Engineer: The target is a YtoQ family protein, with this sequence: MLNVYLAGEIHSNWREEITQLCEKEKLDIKFTFPVTDHEASDNCGVEILGAEEKNFWKDRKGANINSIRTKKSIQDCDVIIVKFGEKFKQWNAAFDAGYATALNKSMIVIHNDDHQHALKEVDGSAAAVASDQKQAFRILKYILEGSLD

The starting minibinder is: GEDFLDLLAEFFNAAQAAAENPDNMEEVQELKDLLIKMAKNVKKNPRIERALGIIFGVFEDEFEEDGEDEEEKALKKLFRELFEQLRKILKKN

Predicted structure:
Amino acid sequence: MLNVYLAGEIHSNWREEITQLCEKEKLDIKFTFPVTDHEASDNCGVEILGAEEKNFWKDRKGANINSIRTKKSIQDCDVIIVKFGEKFKQWNAAFDAGYATALNKSMIVIHNDDHQHALKEVDGSAAAVASDQKQAFRILKYILEGSLD
Amino acid sequence: GEDFLDLLAEFFNAAQAAAENPDNMEEVQELKDLLIKMAKNVKKNPRIERALGIIFGVFEDEFEEDGEDEEEKALKKLFRELFEQLRKILKKN
Repeated sequence: MLNVYLAGEIHSNWREEITQLCEKEKLDIKFTFPVTDHEASDNCGVEILGAEEKNFWKDRKGANINSIRTKKSIQDCDVIIVKFGEKFKQWNAAFDAGYATALNKSMIVIHNDDHQHALKEVDGSAAAVASDQKQAFRILKYILEGSLD
Repeated sequence: GEDFLDLLAEFFNAAQAAAENPDNMEEVQELKDLLIKMAKNVKKNPRIERALGIIFGVFEDEFEEDGEDEEEKALKKLFRELFEQLRKILKKN
């Protein structure tokens, strides 16, 4: 069973697409990924640590707990897939790629061609670069099956 | 080694929370306090240098692009300054 962490861009259904493609092909993969429901992410600190009187700290408490979950998911994965979006607000994608590199993890990067210059440091540390999530799925299928069919 | 990566993760999470609530100017002092903690815990490590090279490479190209709104421009400027401080801290070791 291959442990795969799906990091990066959170504004599209790319994680759902990869997981559905892998399930349809019955690939032996366990996926982990960040919390993508903003209310669930913001509220987890309140529900676990108790209500905070300051809205300022609510988001930080949730972010700290989610950081623990993310760090463990990267530490435990066999492969990390990092998707970079089209806008600057992909800071967690850049951080997750760097963190995985510091841990010497096998990394697959997804980005479109427009970002090739900005991401050449990331691409240089990646085991593979995909143009979209369907290509990343084909890479995972090849890793598990060893087949070009 | 691991303490520095933990502080870096905490720093990025705090910065991400600040970006989601851009009117909260008091988070700047907390980010500065995290930088001080990182400076006290930095040890030279080739994999950490590669990790920061990846992160800085993404943000350096982003800082030369125009067309962002005023809030994104302010946050890019703050992070560029903070990353330059981190880079100097690592190079001194």

Analyst: All structures and binding outcomes here are computed predictions, not measurements.

Engineer: The first round is Ala51Ile + Phe59Leu + Lys76Glu. Binder Ala51 rests on target Gly98, Phe59 meets target Trp91, and Lys76 grazes target Phe88. What happens?

Analyst: Predicted affinity is lower, with no reliable placement of the binder. Isoleucine may crowd Gly98, though any of the three could be responsible.

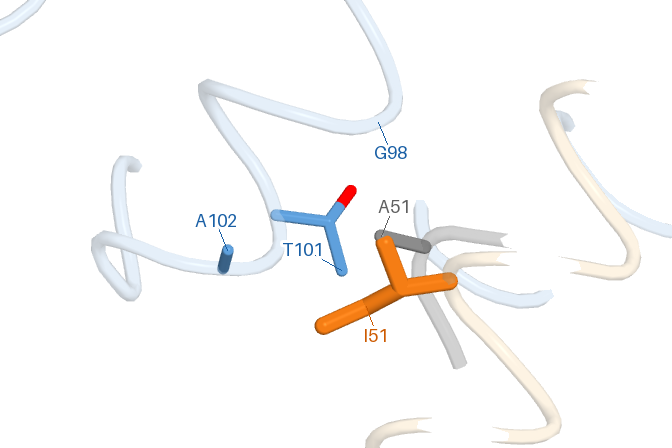
Ala51Ile near target Gly98, Thr101 and Ala102, with the old side chain gray, the new one orange and target residues blue. Each close-up shows one of several predicted models, with close polar atoms joined by dashes; the description keeps to bonds found in a majority of the models.

Engineer: And Asn24Asp + Val58Ala? Loop residue Asn24 has no lasting contact, while Val58, in binder helix 3, touches target Phe84 and Ala94.

Analyst: The calculation favors this pair, which becomes the parent. Ala58 only brushes target Trp91 and Ala94, and binder Gln16 gains a hydrogen bond to target Asn92. The smaller side chain may let the binder settle differently.

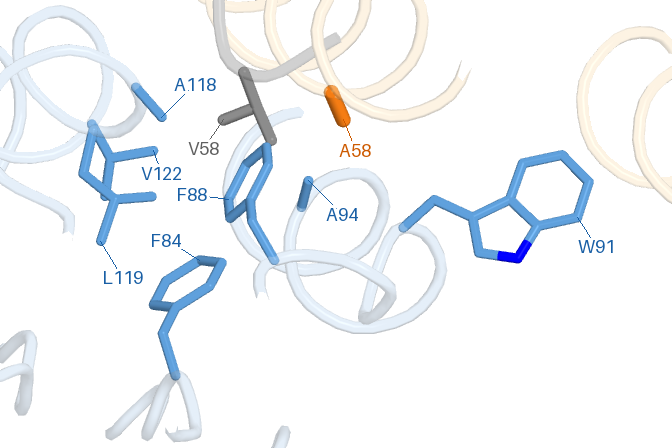
Val58Ala near target Phe84, Trp91 and Ala94.

Engineer: What about Leu5Trp + Ile54Leu + Gly57Pro + Asp61Tyr? Leu5 touches target Leu103, Ile54 nestles among target Ala94, Ala97, Gly98, Thr101, Glu121 and Val122, Gly57 is free, and Asp61 meets target Phe88 and Ala118.

Analyst: They are strongly disfavored, and no dependable complex emerges. Proline could disrupt helix 3, or the new aromatics could clash.

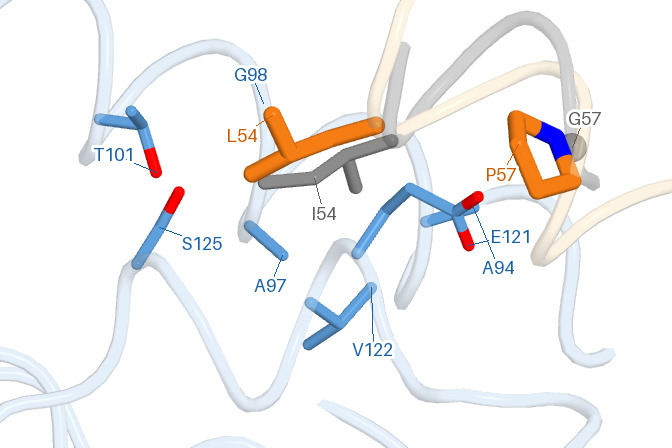
Ile54Leu + Gly57Pro near target Ala97, Glu121 and Val122.

Engineer: Next is Gln16Leu + Arg47Gln + Ile55Phe. Gln16 touches target Trp91 and bonds to Asn92, Arg47 lies against target Ala102 and Asn104, and Ile55 covers target Phe95 and Gly98.

Analyst: This is a poorer predicted binder, with an uncertain position. Leucine cannot keep the hydrogen bond, and phenylalanine may be too bulky.

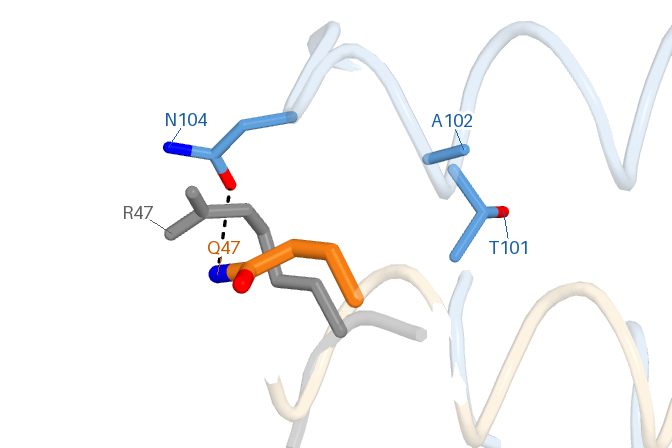
Arg47Gln near target Thr101, Ala102 and Asn104.

Engineer: How about Ala9Met alone? Ala9, in binder helix 1, hardly reaches target Lys71 and Phe95.

Analyst: It is predicted to be helpful and carries forward. Met9 spans target Ser67, Lys71, Phe95 and Tyr99, so its long, flexible side chain probably fills space that alanine leaves empty.

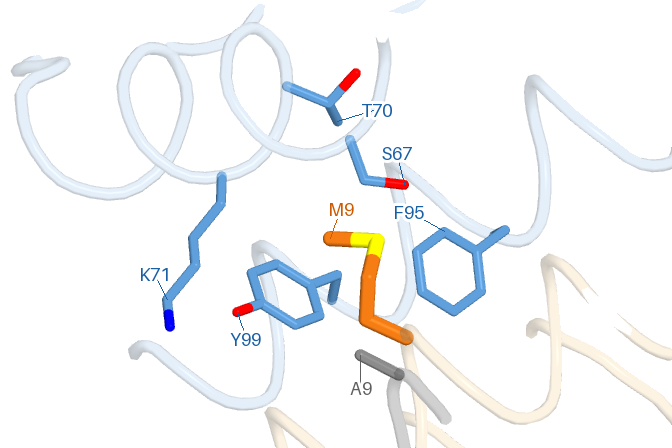
Ala9Met near target Ser67, Lys71, Phe95 and Tyr99.

Engineer: And Ala17Met + Ile54Tyr? Ala17 faces target Phe56, Asp59 and Arg60, and Ile54 occupies its pocket between target Gly98 and Val122.

Analyst: Predicted affinity is much lower, and the binder finds no convincing position. Tyrosine may not fit that pocket, although Met17 could contribute.

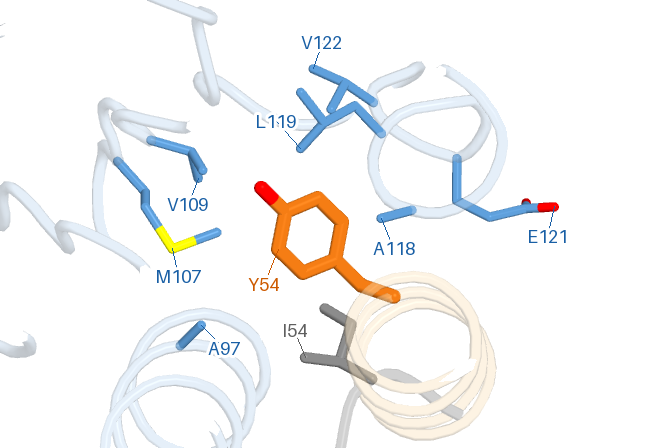
Ile54Tyr near target Ala97, Glu121 and Val122.

Engineer: What of Asn13Thr + Asn21Lys + Gly53Asp? Asn13 hydrogen-bonds to target Asn64 and Ser67, Asn21 to target Asp59, and Gly53 skims target Glu121.

Analyst: The set is computed to be unfavorable. Those hydrogen bonds disappear, while Lys21 approaches target Lys58 and Asp53 approaches Glu121. Both lost bonds and like-charge repulsion are plausible costs.

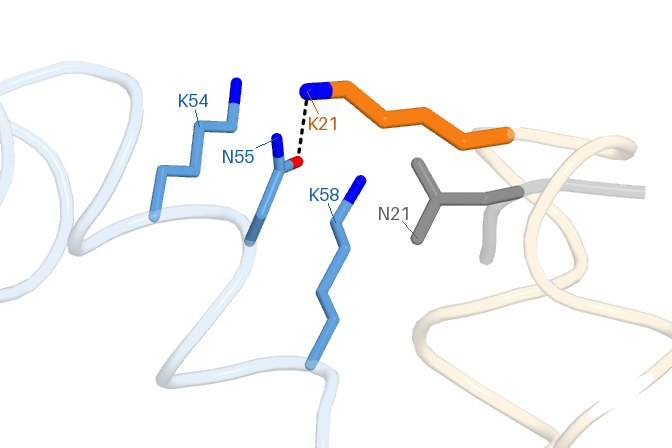
Asn21Lys near target Lys54, Asn55 and Lys58, with the old binder overlaid on the new pose.

Engineer: Now Arg47Gln + Lys88Ala. Arg47 touches target Asn104 and bonds to the backbone of target Ala102; binder Lys88 has no regular partner.

Analyst: They are predicted to be harmless, with no real gain, so the parent stays. Gln47 hydrogen-bonds to Asn104 and the backbone of target Thr101, suggesting that this position needs no positive charge.

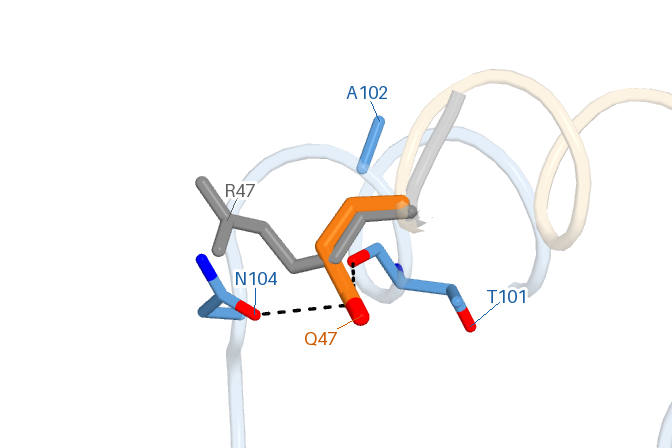
Arg47Gln beside target Thr101, Ala102 and Asn104.

Engineer: And Glu30Leu + Ile54Gly? Glu30, in binder helix 2, forms a salt bridge with target Arg60, and Ile54 fills its pocket.

Analyst: The calculation strongly disfavors them. Leu30 loses contact, and Gly54 scarcely reaches target Glu121 and Val122. The broken bridge and vacated pocket may both matter.

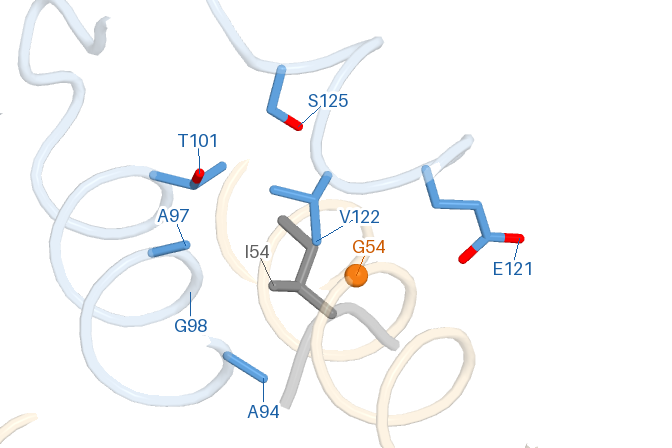
Ile54Gly near target Gly98, Glu121 and Val122.

Engineer: Consider Phe12His + Phe59Tyr + Glu62Asp + Glu65Gln. Phe12 touches target Trp91, Asn92 and Phe95. Phe59 meets Trp91, Glu62 meets target Ala118, and Glu65 grazes target Lys87.

Analyst: Predicted affinity is higher, making this the parent. His12 keeps the aromatic contacts and hydrogen-bonds to Asn92, while Tyr59 and Asp62 lie against Trp91. A polar ring seems suited to this mixed surface, but no substitution earns the credit alone.

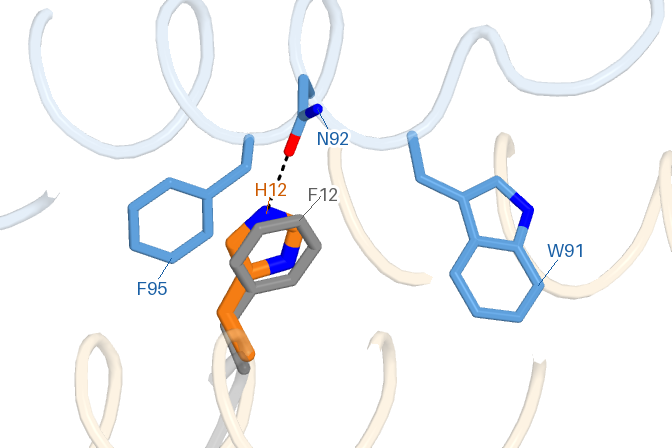
Phe12His near target Trp91, Asn92 and Phe95.

Engineer: Then Asn13Leu + Glu20Ala + Glu27Asp + Ile54Gly? Asn13 bonds to target Asn64 and Ser67, Glu20 pairs with target Lys89, Glu27 touches target Phe56, and Ile54 sits in its pocket.

Analyst: That gives a far poorer predicted binder. Leu13 keeps contact without hydrogen bonds, Ala20 loses the salt bridge, and Asp27 stays on Phe56. Gly54 again leaves the pocket mostly empty, a likely shared cause.

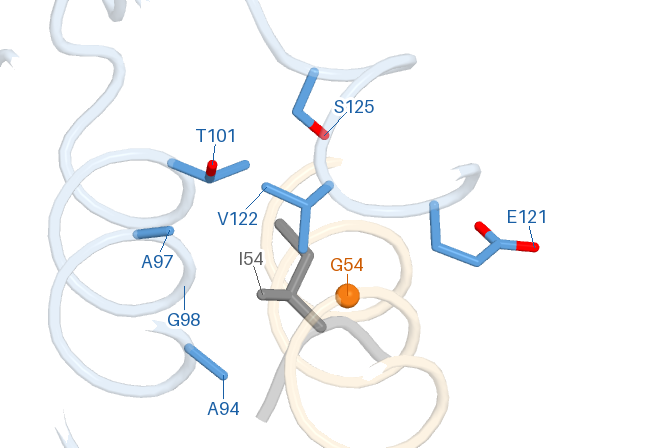
Ile54Gly beside target Ala94, Glu121 and Val122.

Engineer: What about Ala17Arg + Leu35Asn + Gly57Ser? Ala17 touches target Phe56, Asp59 and Arg60, Leu35 makes no lasting contact, and Gly57 brushes target Glu121.

Analyst: The trio is computed to be favorable and is kept. Arg17 lies against Arg60 despite their like charges, so its own contacts hardly explain the gain. Indirect changes may help: binder Glu27 now pairs with Arg60, and Met9 reaches target Thr70.

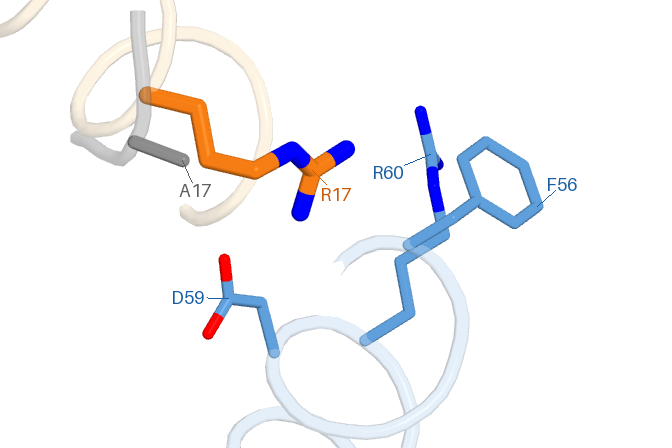
Ala17Arg near target Phe56, Asp59 and Arg60.

Engineer: And Asp69Thr, at a binder loop position with no regular target contact?

Analyst: Predicted affinity is essentially unchanged, and the parent stands. Thr69 also stays clear of the target, which probably explains the tolerance.

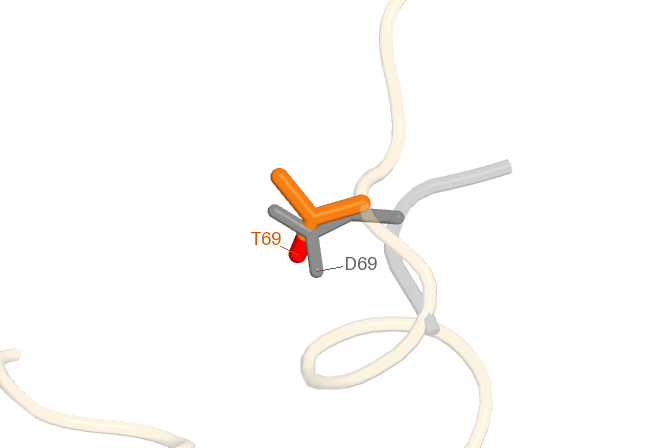
Asp69Thr, with no target residue close enough to draw.

Engineer: Next is Leu8Ile + Ile54Lys + Ala58Leu + Tyr59Phe. Leu8 touches target Phe95, and Ile54 holds its pocket. Ala58 and Tyr59 flank target Trp91, with Ala58 making a backbone hydrogen bond.

Analyst: They are predicted to be very harmful, leaving the binding mode unresolved. Lysine may bury a charge in a largely nonpolar pocket, and Leu58 may crowd Trp91.

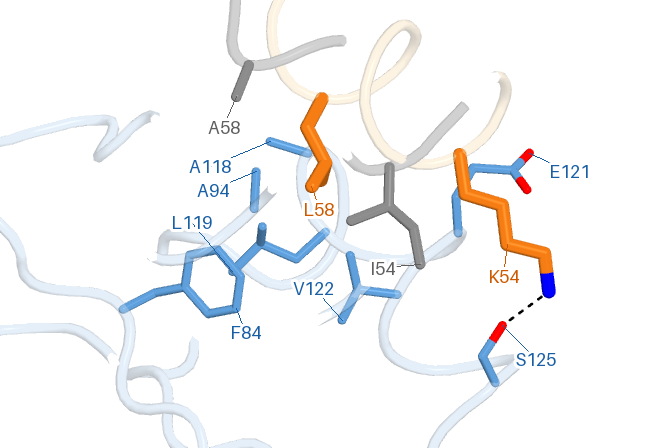
Ile54Lys + Ala58Leu near target Phe84, Ala94 and Val122.

Engineer: How about Met9Ile + Ala51Leu + Gln65Glu? Met9 spans target Ser67, Thr70, Lys71, Phe95 and Tyr99. Ala51 meets target Gly98, Thr101 and Ala102, and Gln65 is free.

Analyst: Predicted affinity is far lower. Ile9 retains only Lys71 and Tyr99, Leu51 loses Thr101, and Glu65 grazes target Lys89. Isoleucine probably lacks methionine's reach, while leucine may hold the helices apart.

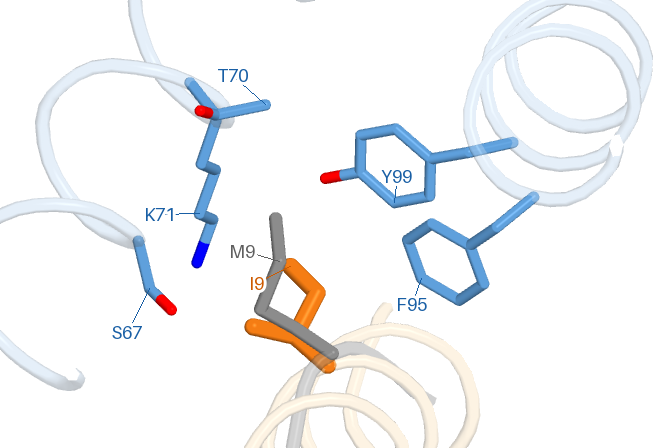
Met9Ile near target Ser67, Thr70, Lys71, Phe95 and Tyr99.

Engineer: And Glu30Leu + Arg47Lys + Ile55Asn + Tyr59Met? On the target, Glu30 pairs with Arg60, Arg47 bonds to Ala102's backbone, Ile55 covers Phe95 and Gly98, and Tyr59 meets Trp91.

Analyst: The combination is heavily disfavored and yields no trustworthy arrangement. Losing a salt bridge and an aromatic ring while putting polar asparagine on a nonpolar patch could all contribute.

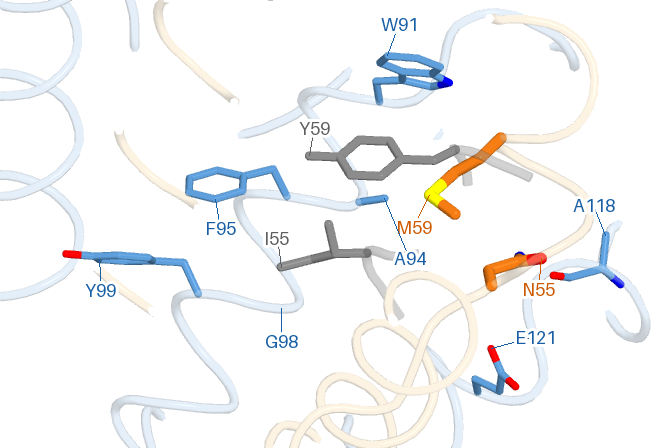
Ile55Asn + Tyr59Met near target Trp91, Phe95 and Gly98, with the variant overlaid on the parent's pose.

Engineer: What of Ile48Phe + Ile55Tyr? Ile48 touches target Ala102, and Ile55 covers target Phe95 and Gly98.

Analyst: The pair is computed to be unfavorable. Phe48 keeps Ala102, but Tyr55 trades Gly98 for target Ala94, and binder Ala58 loses its hold on target Trp91. The larger rings may displace helix 3.

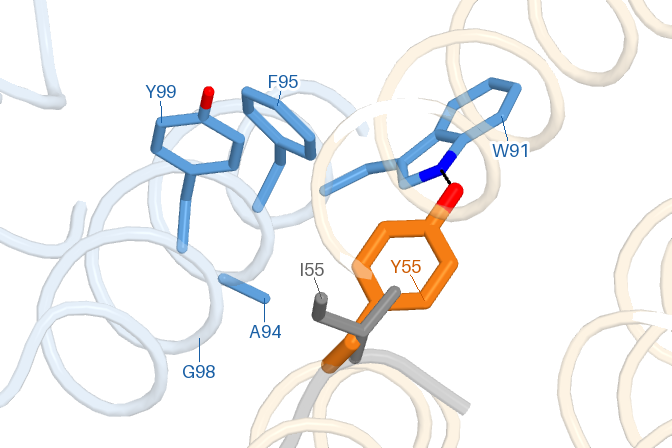
Ile55Tyr near target Trp91, Ala94, Phe95 and Gly98.

Engineer: Which design is best overall?

Analyst: The parent completed by Ala17Arg + Leu35Asn + Gly57Ser, which also carries Asn24Asp, Val58Ala, Ala9Met and Phe12His + Phe59Tyr + Glu62Asp + Glu65Gln. It is a far better predicted binder than the start, with a confidently modelled interface: GEDFLDLLMEFHNAAQRAAENPDDMEEVQELKDLNIKMAKNVKKNPRIERALGIIFSAYEDDFEQDGEDEEEKALKKLFRELFEQLRKILKKN

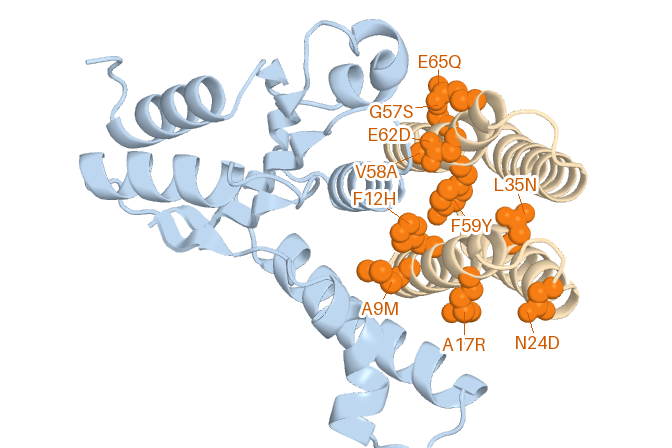
The final complex, with the target pale blue, the binder pale orange and side chains that differ from the start as orange spheres.

Engineer: So what does this target want?

Analyst: The predictions favor binder helices 1 and 3 covering the target helix from Trp91 to Leu103. On the binder, that means long, flexible methionine at 9, isoleucine at 54 and 55, small alanines at 51 and 58, and rings at 12 and 59 against target Trp91. Polar partners complete the interface: His12 for target Asn92, Asn13 for target Ser67, a hydrogen-bonding residue at 47, and acids at 6 for target Lys71 and at 27 and 30 for target Arg60.

The calculations disfavor designs that empty, enlarge or charge position 54, add bulk at 51, 55 or 58, put proline in helix 3, or remove the polar pairings. Most of those substitutions come in groups, so their individual effects remain inferences.